Substitutions in a nanobody against an EfeO-type cupredoxin-like domain

The target is an EfeO-type cupredoxin-like domain-containing protein from Methylocystis echinoides, and the sequence used here may represent just one domain of it.

Target sequence: MCDPAAASTTVVIEKFAFSPAEISAPVGARILFLNRDQAPHAVVGENVNGEVFHSQEHIEEDGTYSVELTTPGEIEFHCGVHSAMKGRITVSK

The site considered here combines strands and loops. The target's strands carry the acidic E46, E74 and E76 and the basic K86 and R88, while its loops present small or nonpolar residues such as V48, G80, V81, S83 and A84, along with the acidic E57.

The binder was a nanobody of 114 residues. Its three variable loops are called CDR1, CDR2 and CDR3, and positions are numbered sequentially along each chain, without an antibody numbering scheme.

Starting nanobody: QVQLVESGGGLVQAEGSLRLSCLVSGDLFHIGSLGWYRQAPGKQREFVARIGSLGSIAYADSVRGRFTISKDNSKKTLYLQMGSLQPEDTAVYYCRLLDLYEYWGQGTQVTVSS

Predicted structure:
Amino acid sequence: MCDPAAASTTVVIEKFAFSPAEISAPVGARILFLNRDQAPHAVVGENVNGEVFHSQEHIEEDGTYSVELTTPGEIEFHCGVHSAMKGRITVSK
Amino acid sequence: QVQLVESGGGLVQAEGSLRLSCLVSGDLFHIGSLGWYRQAPGKQREFVARIGSLGSIAYADSVRGRFTISKDNSKKTLYLQMGSLQPEDTAVYYCRLLDLYEYWGQGTQVTVSS
């Protein structure tokens, strides 16, 4: 699904935080997580249907992880390594 | 290491109620997403309900309005109050904690007779 016109949003992981931590995007959009910290991070999230996505392993410095939004509703996500790092995606139809 | 122990399953008549409990050992109780899944014979494990890491609650459509998920932070216990039970709710119910990894309990059998 590499389409130059496809909707996408980048979440930067920096200073032990997601930026932005609150995202709104339509169904079909992709969220790209980019780690700018030297420390490794992880992304674990869950939609309203209990479908889980996670960056299986750590996202190293300058590494990326992406997820496609398939279900309208709220997604909560966090860093599995640093529990205080949390965020939310609101997926619109 | 975290352990999840379910209890409260059993045999119940249709339209009856049960309350499941899941005791979570360790501090991960406060960090991750907590949820209930179930697996009926011959079917894949399916989502039932969760309390997310930010505290939001979601239910599968098949149980919305009948089941209520809750937790007691002081007891590190996750609950599932199941009402208006039907034979189709018969399954092994699993407690799950989602952090970096998924942690699962052993399951507790719920059987709903007609």

All structures and binding effects described here were computed, and none was measured. Each variant was built on the baseline, the best design up to that point, and compared with it. The starting nanobody, which could not be placed reliably on the target, was the first baseline.

The first variant combined R50S and G52E in CDR2 with L98E and L100N in CDR3, and predicted binding was reduced. It removed a positive charge, added negative ones and made two leucines polar, which might suit a glutamate-rich surface poorly. Neither design had a dependable pose, however, and the loss could not be assigned to any one substitution. The set was discarded.

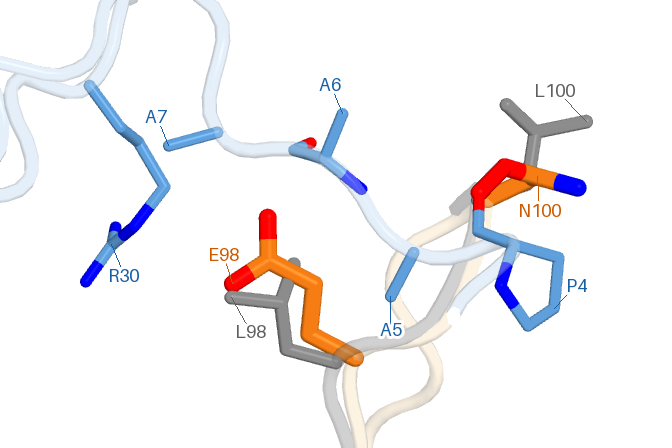
L98E and L100N with target P4, A5, A6, A7 and R30, the old binder laid onto the new pose, showing old side chains in gray, new ones in orange and target residues in blue. In every panel, a dashed line is a polar contact in that particular model; the text goes by what most predictions agree on, which may be fewer bonds.

R96L, at the base of CDR3, was predicted to destabilize the complex and was not kept. Leucine cannot form the salt bridges that arginine can, so the loss of a partner for an acidic target residue is one possible reason, although the pose remained uncertain.

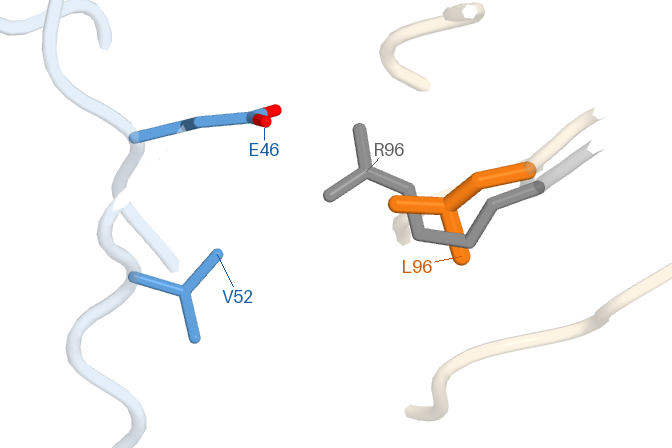
Position 96 of the binder in R96L, with target E46 and V52.

G52N in CDR2 was expected to reduce affinity, and the glycine stayed. Glycine takes up little room and allows backbone angles that most residues disfavor. Either property could have mattered, but there were no trustworthy contacts to decide between them.

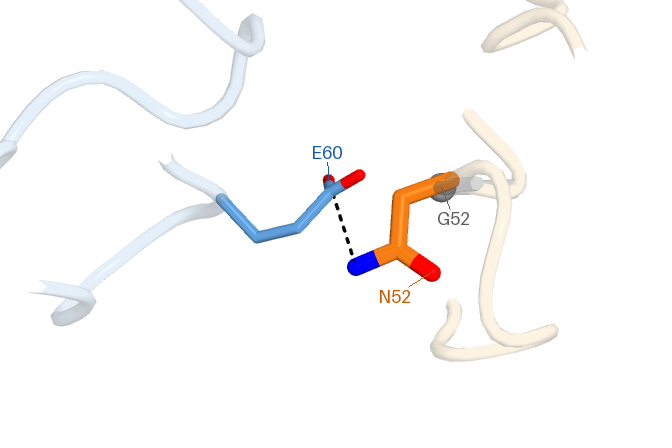
G52N and target E60, with the old binder superimposed on the new pose.

The next variant carried R50Y and Y59I in CDR2 together with L98M and E102V in CDR3. It was expected to be a weaker binder and was set aside. Like the first combination, it gave up the charge of binder R50 and altered L98, but with four changes and no settled pose the cause stayed open.

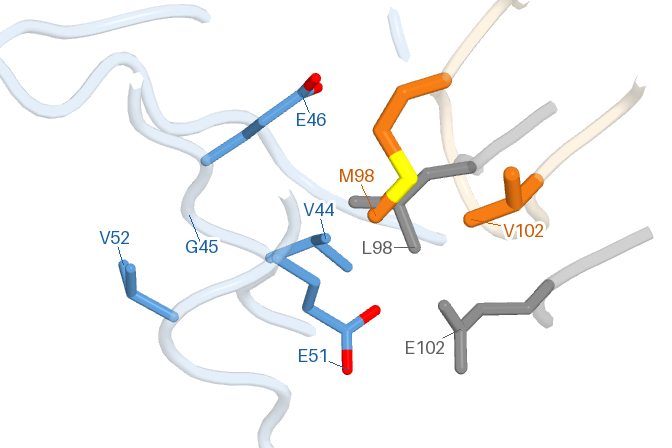
The CDR3 substitutions L98M and E102V with target V44, G45, E46, E51 and V52.

With L54I in CDR2, predicted binding was essentially unchanged. Isoleucine matches leucine in size and is similarly hydrophobic, branching one carbon closer to the backbone, so a neutral result was chemically reasonable. The binder's placement was still unresolved, and the baseline kept its leucine.

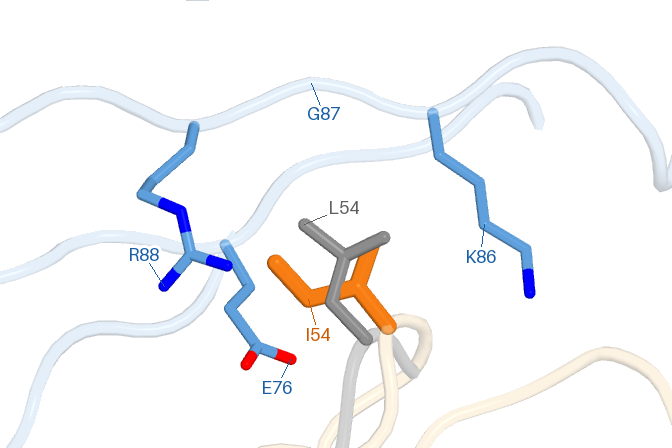
L54I shown with target E76, K86, G87 and R88.

L54K, at the same position, reduced predicted binding and was dropped. Lysine puts a flexible, charged chain in place of a compact hydrophobic one. Read alongside the isoleucine result, this suggested a preference for a leucine-like side chain, though no reliable structure supported the inference at this stage.

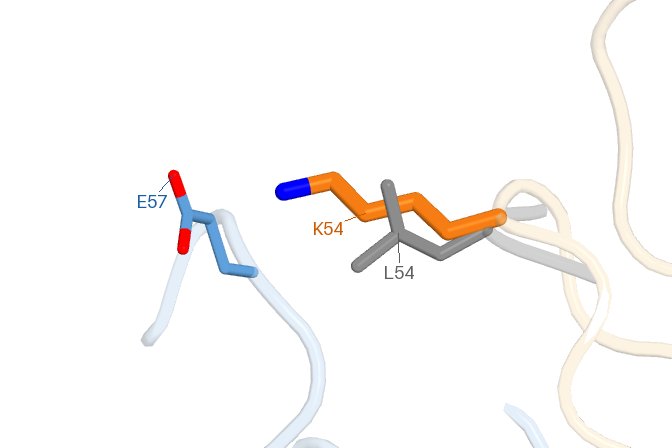
L54K and target E57, after overlaying the old binder on the new pose.

L98M was then tested alone, and the variant was expected to bind more weakly. Methionine is also hydrophobic, but it is unbranched and more flexible, so the shape of this CDR3 side chain may have mattered as well as its nonpolar character. The pose was again uncertain, and L98 was retained.

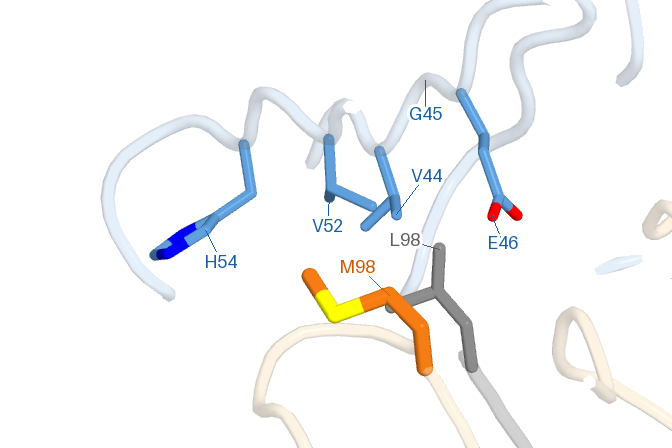
L98M alongside target V44, G45, E46, V52 and H54.

R50K in CDR2 was predicted to destabilize the complex, so the arginine remained. Because lysine preserves the positive charge, charge alone seemed insufficient here. Arginine's flat guanidinium group reaches farther and can donate hydrogen bonds to several partners at once, a plausible advantage that the unresolved pose could not confirm.

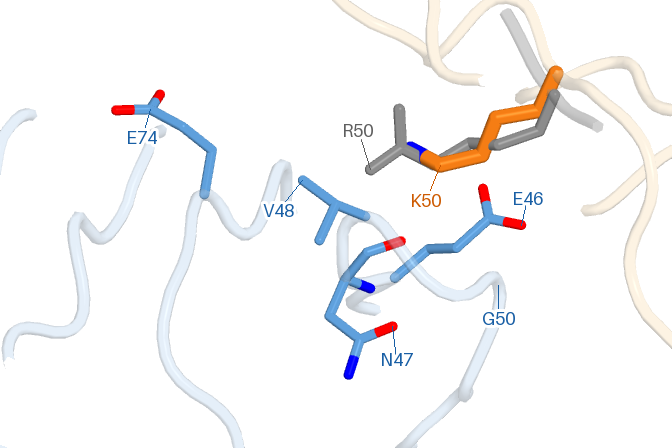
R50K with target residues E46, N47, V48, G50 and E74.

G52Q returned to the CDR2 glycine, and predicted binding was reduced. Glutamine holds its amide one carbon farther out than asparagine does, and the extra reach brought neither a benefit nor a credible pose. It was not adopted.

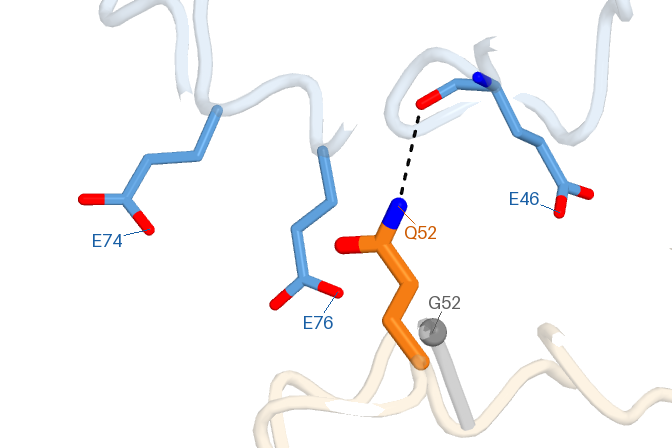
G52Q shown with the target glutamates E46, E74 and E76.

G52R was expected to reduce affinity and was also dropped. Neutral amides and a positive side chain had now each fared worse than glycine, as had a combination containing glutamate. With no firm contacts to consult, the simplest inference was that this position needed glycine's small size or backbone freedom.

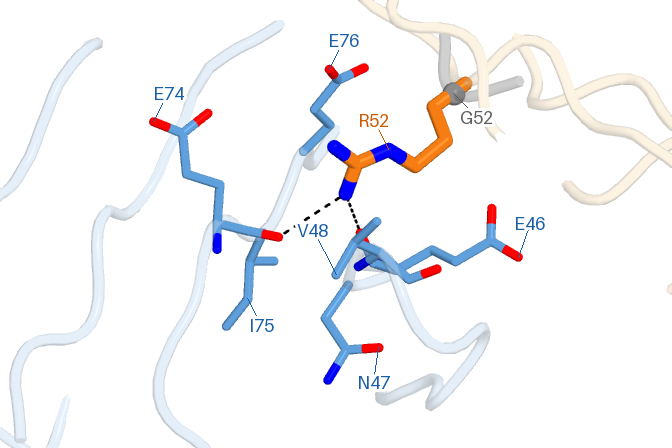
G52R with target E46, N47, V48, E74, I75 and E76.

S53R, one step along CDR2, gave a weaker predicted binder and was not carried forward. It replaced a small hydroxyl-bearing side chain with a long, positive one. Bulk or charge could have been responsible, but the placement was too doubtful to tell.

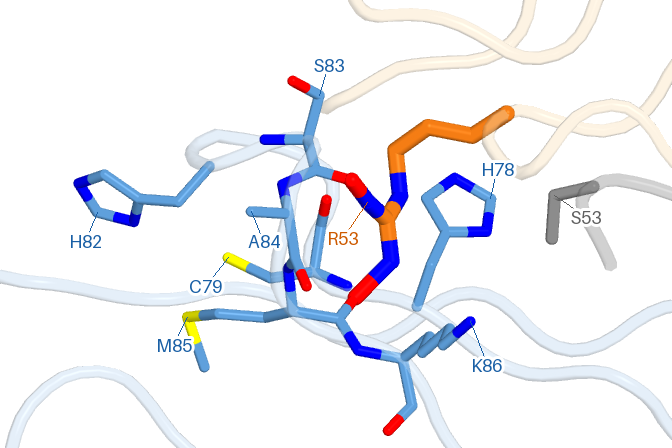
S53R with target H78, C79 and the stretch from H82 to K86.

R50K, L54N and Y59N in CDR2 were next combined with L100M in CDR3, and the set was predicted to destabilize the complex. R50K had already been unfavorable alone, and L54N made a hydrophobic position polar. Their shares could not be separated, no dependable pose emerged, and the starting nanobody remained the baseline.

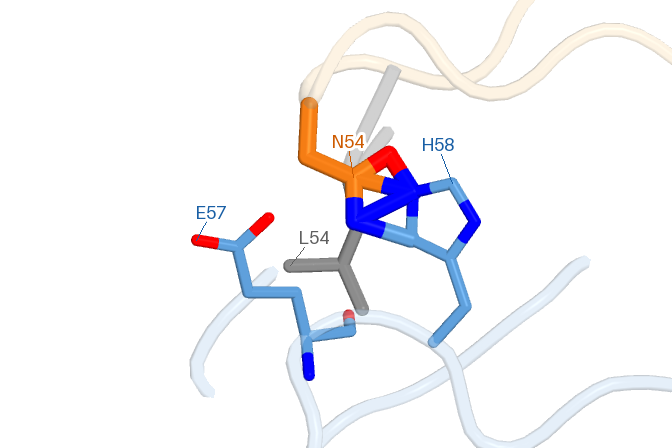
L54N with target E57 and H58, the old binder overlaid on the new pose.

I31H in CDR1 improved predicted binding. The nanobody now took up a well-defined pose, in which its H31 rested against S83 in a target loop. Histidine offers a flat ring with polar nitrogens, which may suit a small hydroxyl-bearing neighbor better than isoleucine's hydrocarbon does, although there was no reliable earlier pose for comparison. This variant became the baseline.

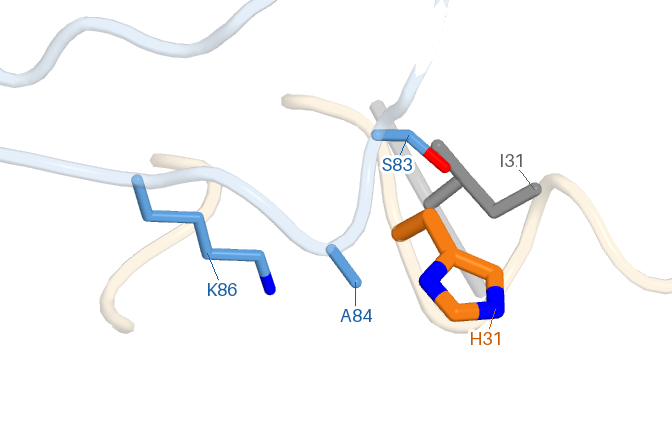
I31H shown with target S83, A84 and K86.

A58G in CDR2 was expected to enhance affinity by a large margin. The alanine had lain against target V48, whereas the glycine only grazed it, so the gain was not explained by better contact at this position. Elsewhere, binder R50 settled against target N47 and V48, and the backbone of binder H31 gained a hydrogen bond to target K86. Hydrogen bonds from binder Y37 to the backbone of target G50, and from the binder S53 backbone to target K86, were lost.

Removing the methyl group, or freeing the backbone, may have let the nanobody seat itself differently against the target's V48 loop. A residue that touches the target is not necessarily helping, and the effect of a substitution can appear at other positions. A58G joined I31H in the baseline.

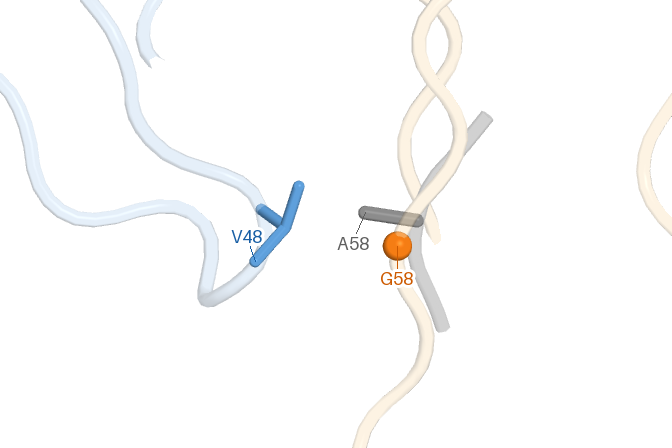
Position 58 of the binder in A58G, with target V48.

With D99L in CDR3, the nanobody was expected to be a stronger binder. The aspartate had formed a hydrogen bond with target H78, and the leucine engaged the same residue through its backbone. Binder H31 also gained a hydrogen bond to target S83. A link to H78 therefore did not require the carboxylate, and shedding a negative charge that is costly to bury, on a surface already rich in glutamates, may have helped. D99L was added to the baseline.

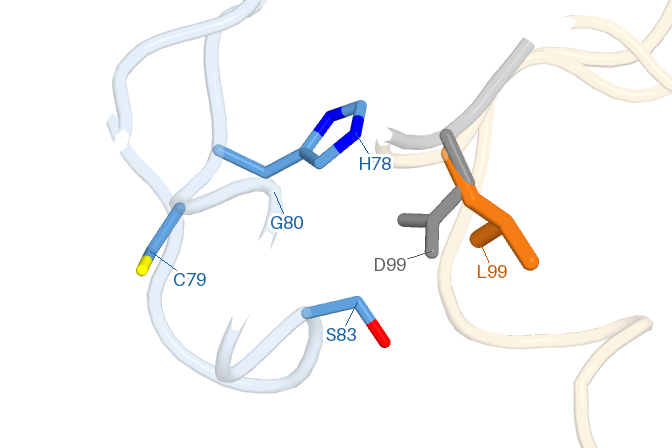
D99L with target H78, C79, G80 and S83.

L54F in CDR2 reduced predicted binding. The leucine had lain against target E76, K86 and R88, with its backbone hydrogen-bonded to E76. Phenylalanine kept all of this and also reached target G87. Binder S53 gained a hydrogen bond to E76, but both it and the backbone of binder H31 lost theirs to target K86. The larger ring may have disturbed the arrangement around that lysine. Together with the isoleucine and lysine variants, this pointed to a medium-sized aliphatic residue, suited to lying along the hydrocarbon stems of charged target side chains. The baseline kept L54.

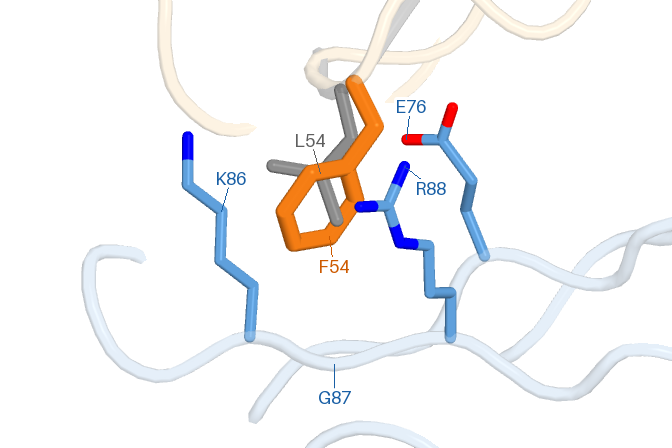
L54F with target residues E76, K86, G87 and R88.

The next variant brought together F29A in CDR1, S53V and I57P in CDR2, and Y101H in CDR3, and it was predicted to stabilize the complex. The clearest local change was at binder position 53. Serine had formed hydrogen bonds to target K86 and, through its backbone, to target E76, and had also leaned against K86. Valine bonded to both through its backbone and nestled against target E76, F77, H78 and K86. A compact nonpolar side chain may fill this spot in a way that the long, charged arginine tried earlier could not.

Binder position 29 made no lasting target contact as either residue, position 57 still only brushed target V48, and H101 kept the tyrosine's hydrogen bond to target E57. Elsewhere, binder R50 gained a hydrogen bond to the backbone of target E46 while losing its close packing with N47, and binder Y59 formed a backbone-to-backbone hydrogen bond with target V48. Binder H31 came to rest against target A84 but lost its hydrogen bonds to S83 and K86. None of the four substitutions was tested alone, so the credit belonged to the set, and all four entered the baseline.

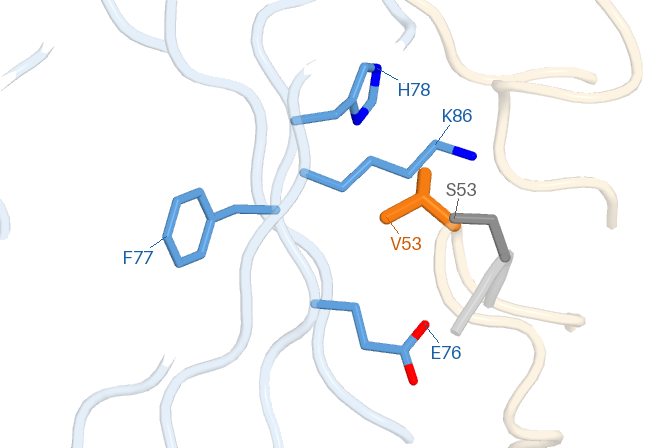
S53V shown with target E76, F77, H78 and K86.

Y59F in CDR2 left predicted binding about the same. Both residues formed the same backbone-to-backbone hydrogen bond with target V48, an interaction that does not involve the tyrosine hydroxyl. That group appeared dispensable, but removing it offered no advantage, and the baseline retained Y59.

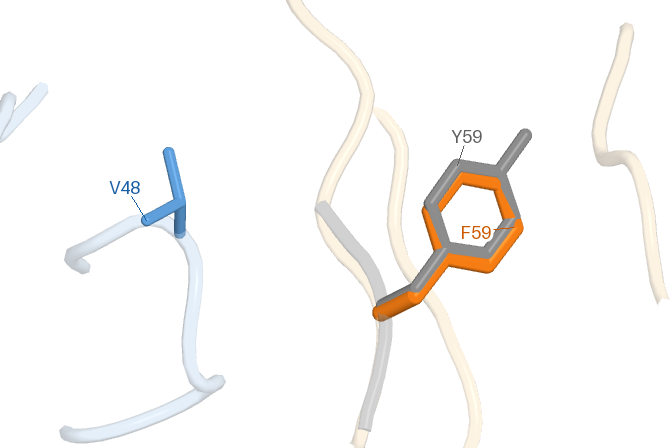
Position 59 of the binder in Y59F, with target V48.

The best design overall therefore carried F29A, I31H, S53V, I57P, A58G, D99L and Y101H. It was expected to be a far stronger binder than the starting nanobody, and its interface was modelled with confidence.

Final nanobody: QVQLVESGGGLVQAEGSLRLSCLVSGDLAHHGSLGWYRQAPGKQREFVARIGVLGSPGYADSVRGRFTISKDNSKKTLYLQMGSLQPEDTAVYYCRLLLLHEYWGQGTQVTVSS

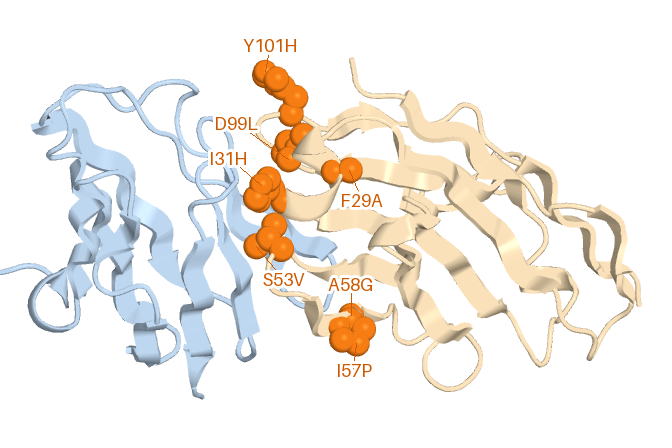
The whole final complex, with the target in pale blue, the binder in pale orange and the side chains that differ from the start as orange spheres.

Against this target, the predictions favor arginine at binder positions 50 and 96. In the final model both formed salt bridges with target E46, which also made a hydrogen bond with binder S33, and R50 further bonded to the backbone of target E46 and N47. Along the target strands bearing E76 and K86, they favor compact aliphatic side chains, V53 and L54, with backbone groups and S56 supplying hydrogen bonds. Glycine is preferred at binder positions 52 and 58, and histidine at 31, facing target S83 and A84.

In CDR3, the predictions favor a run of leucines: L98 against target V44, E46 and V52, L99 with its backbone bonded to target H78, and L100 against target G80 and V81. Completing the modelled interface were a hydrogen-bonding side chain at binder position 101 for target E57, the backbone of binder position 59 paired with target V48, and framework F47 lying against target N49 and G50. The changes to avoid, by these predictions, are replacing either arginine (even with lysine at 50), adding a side chain at 52, and placing arginine at 53, lysine or phenylalanine at 54, or methionine at 98.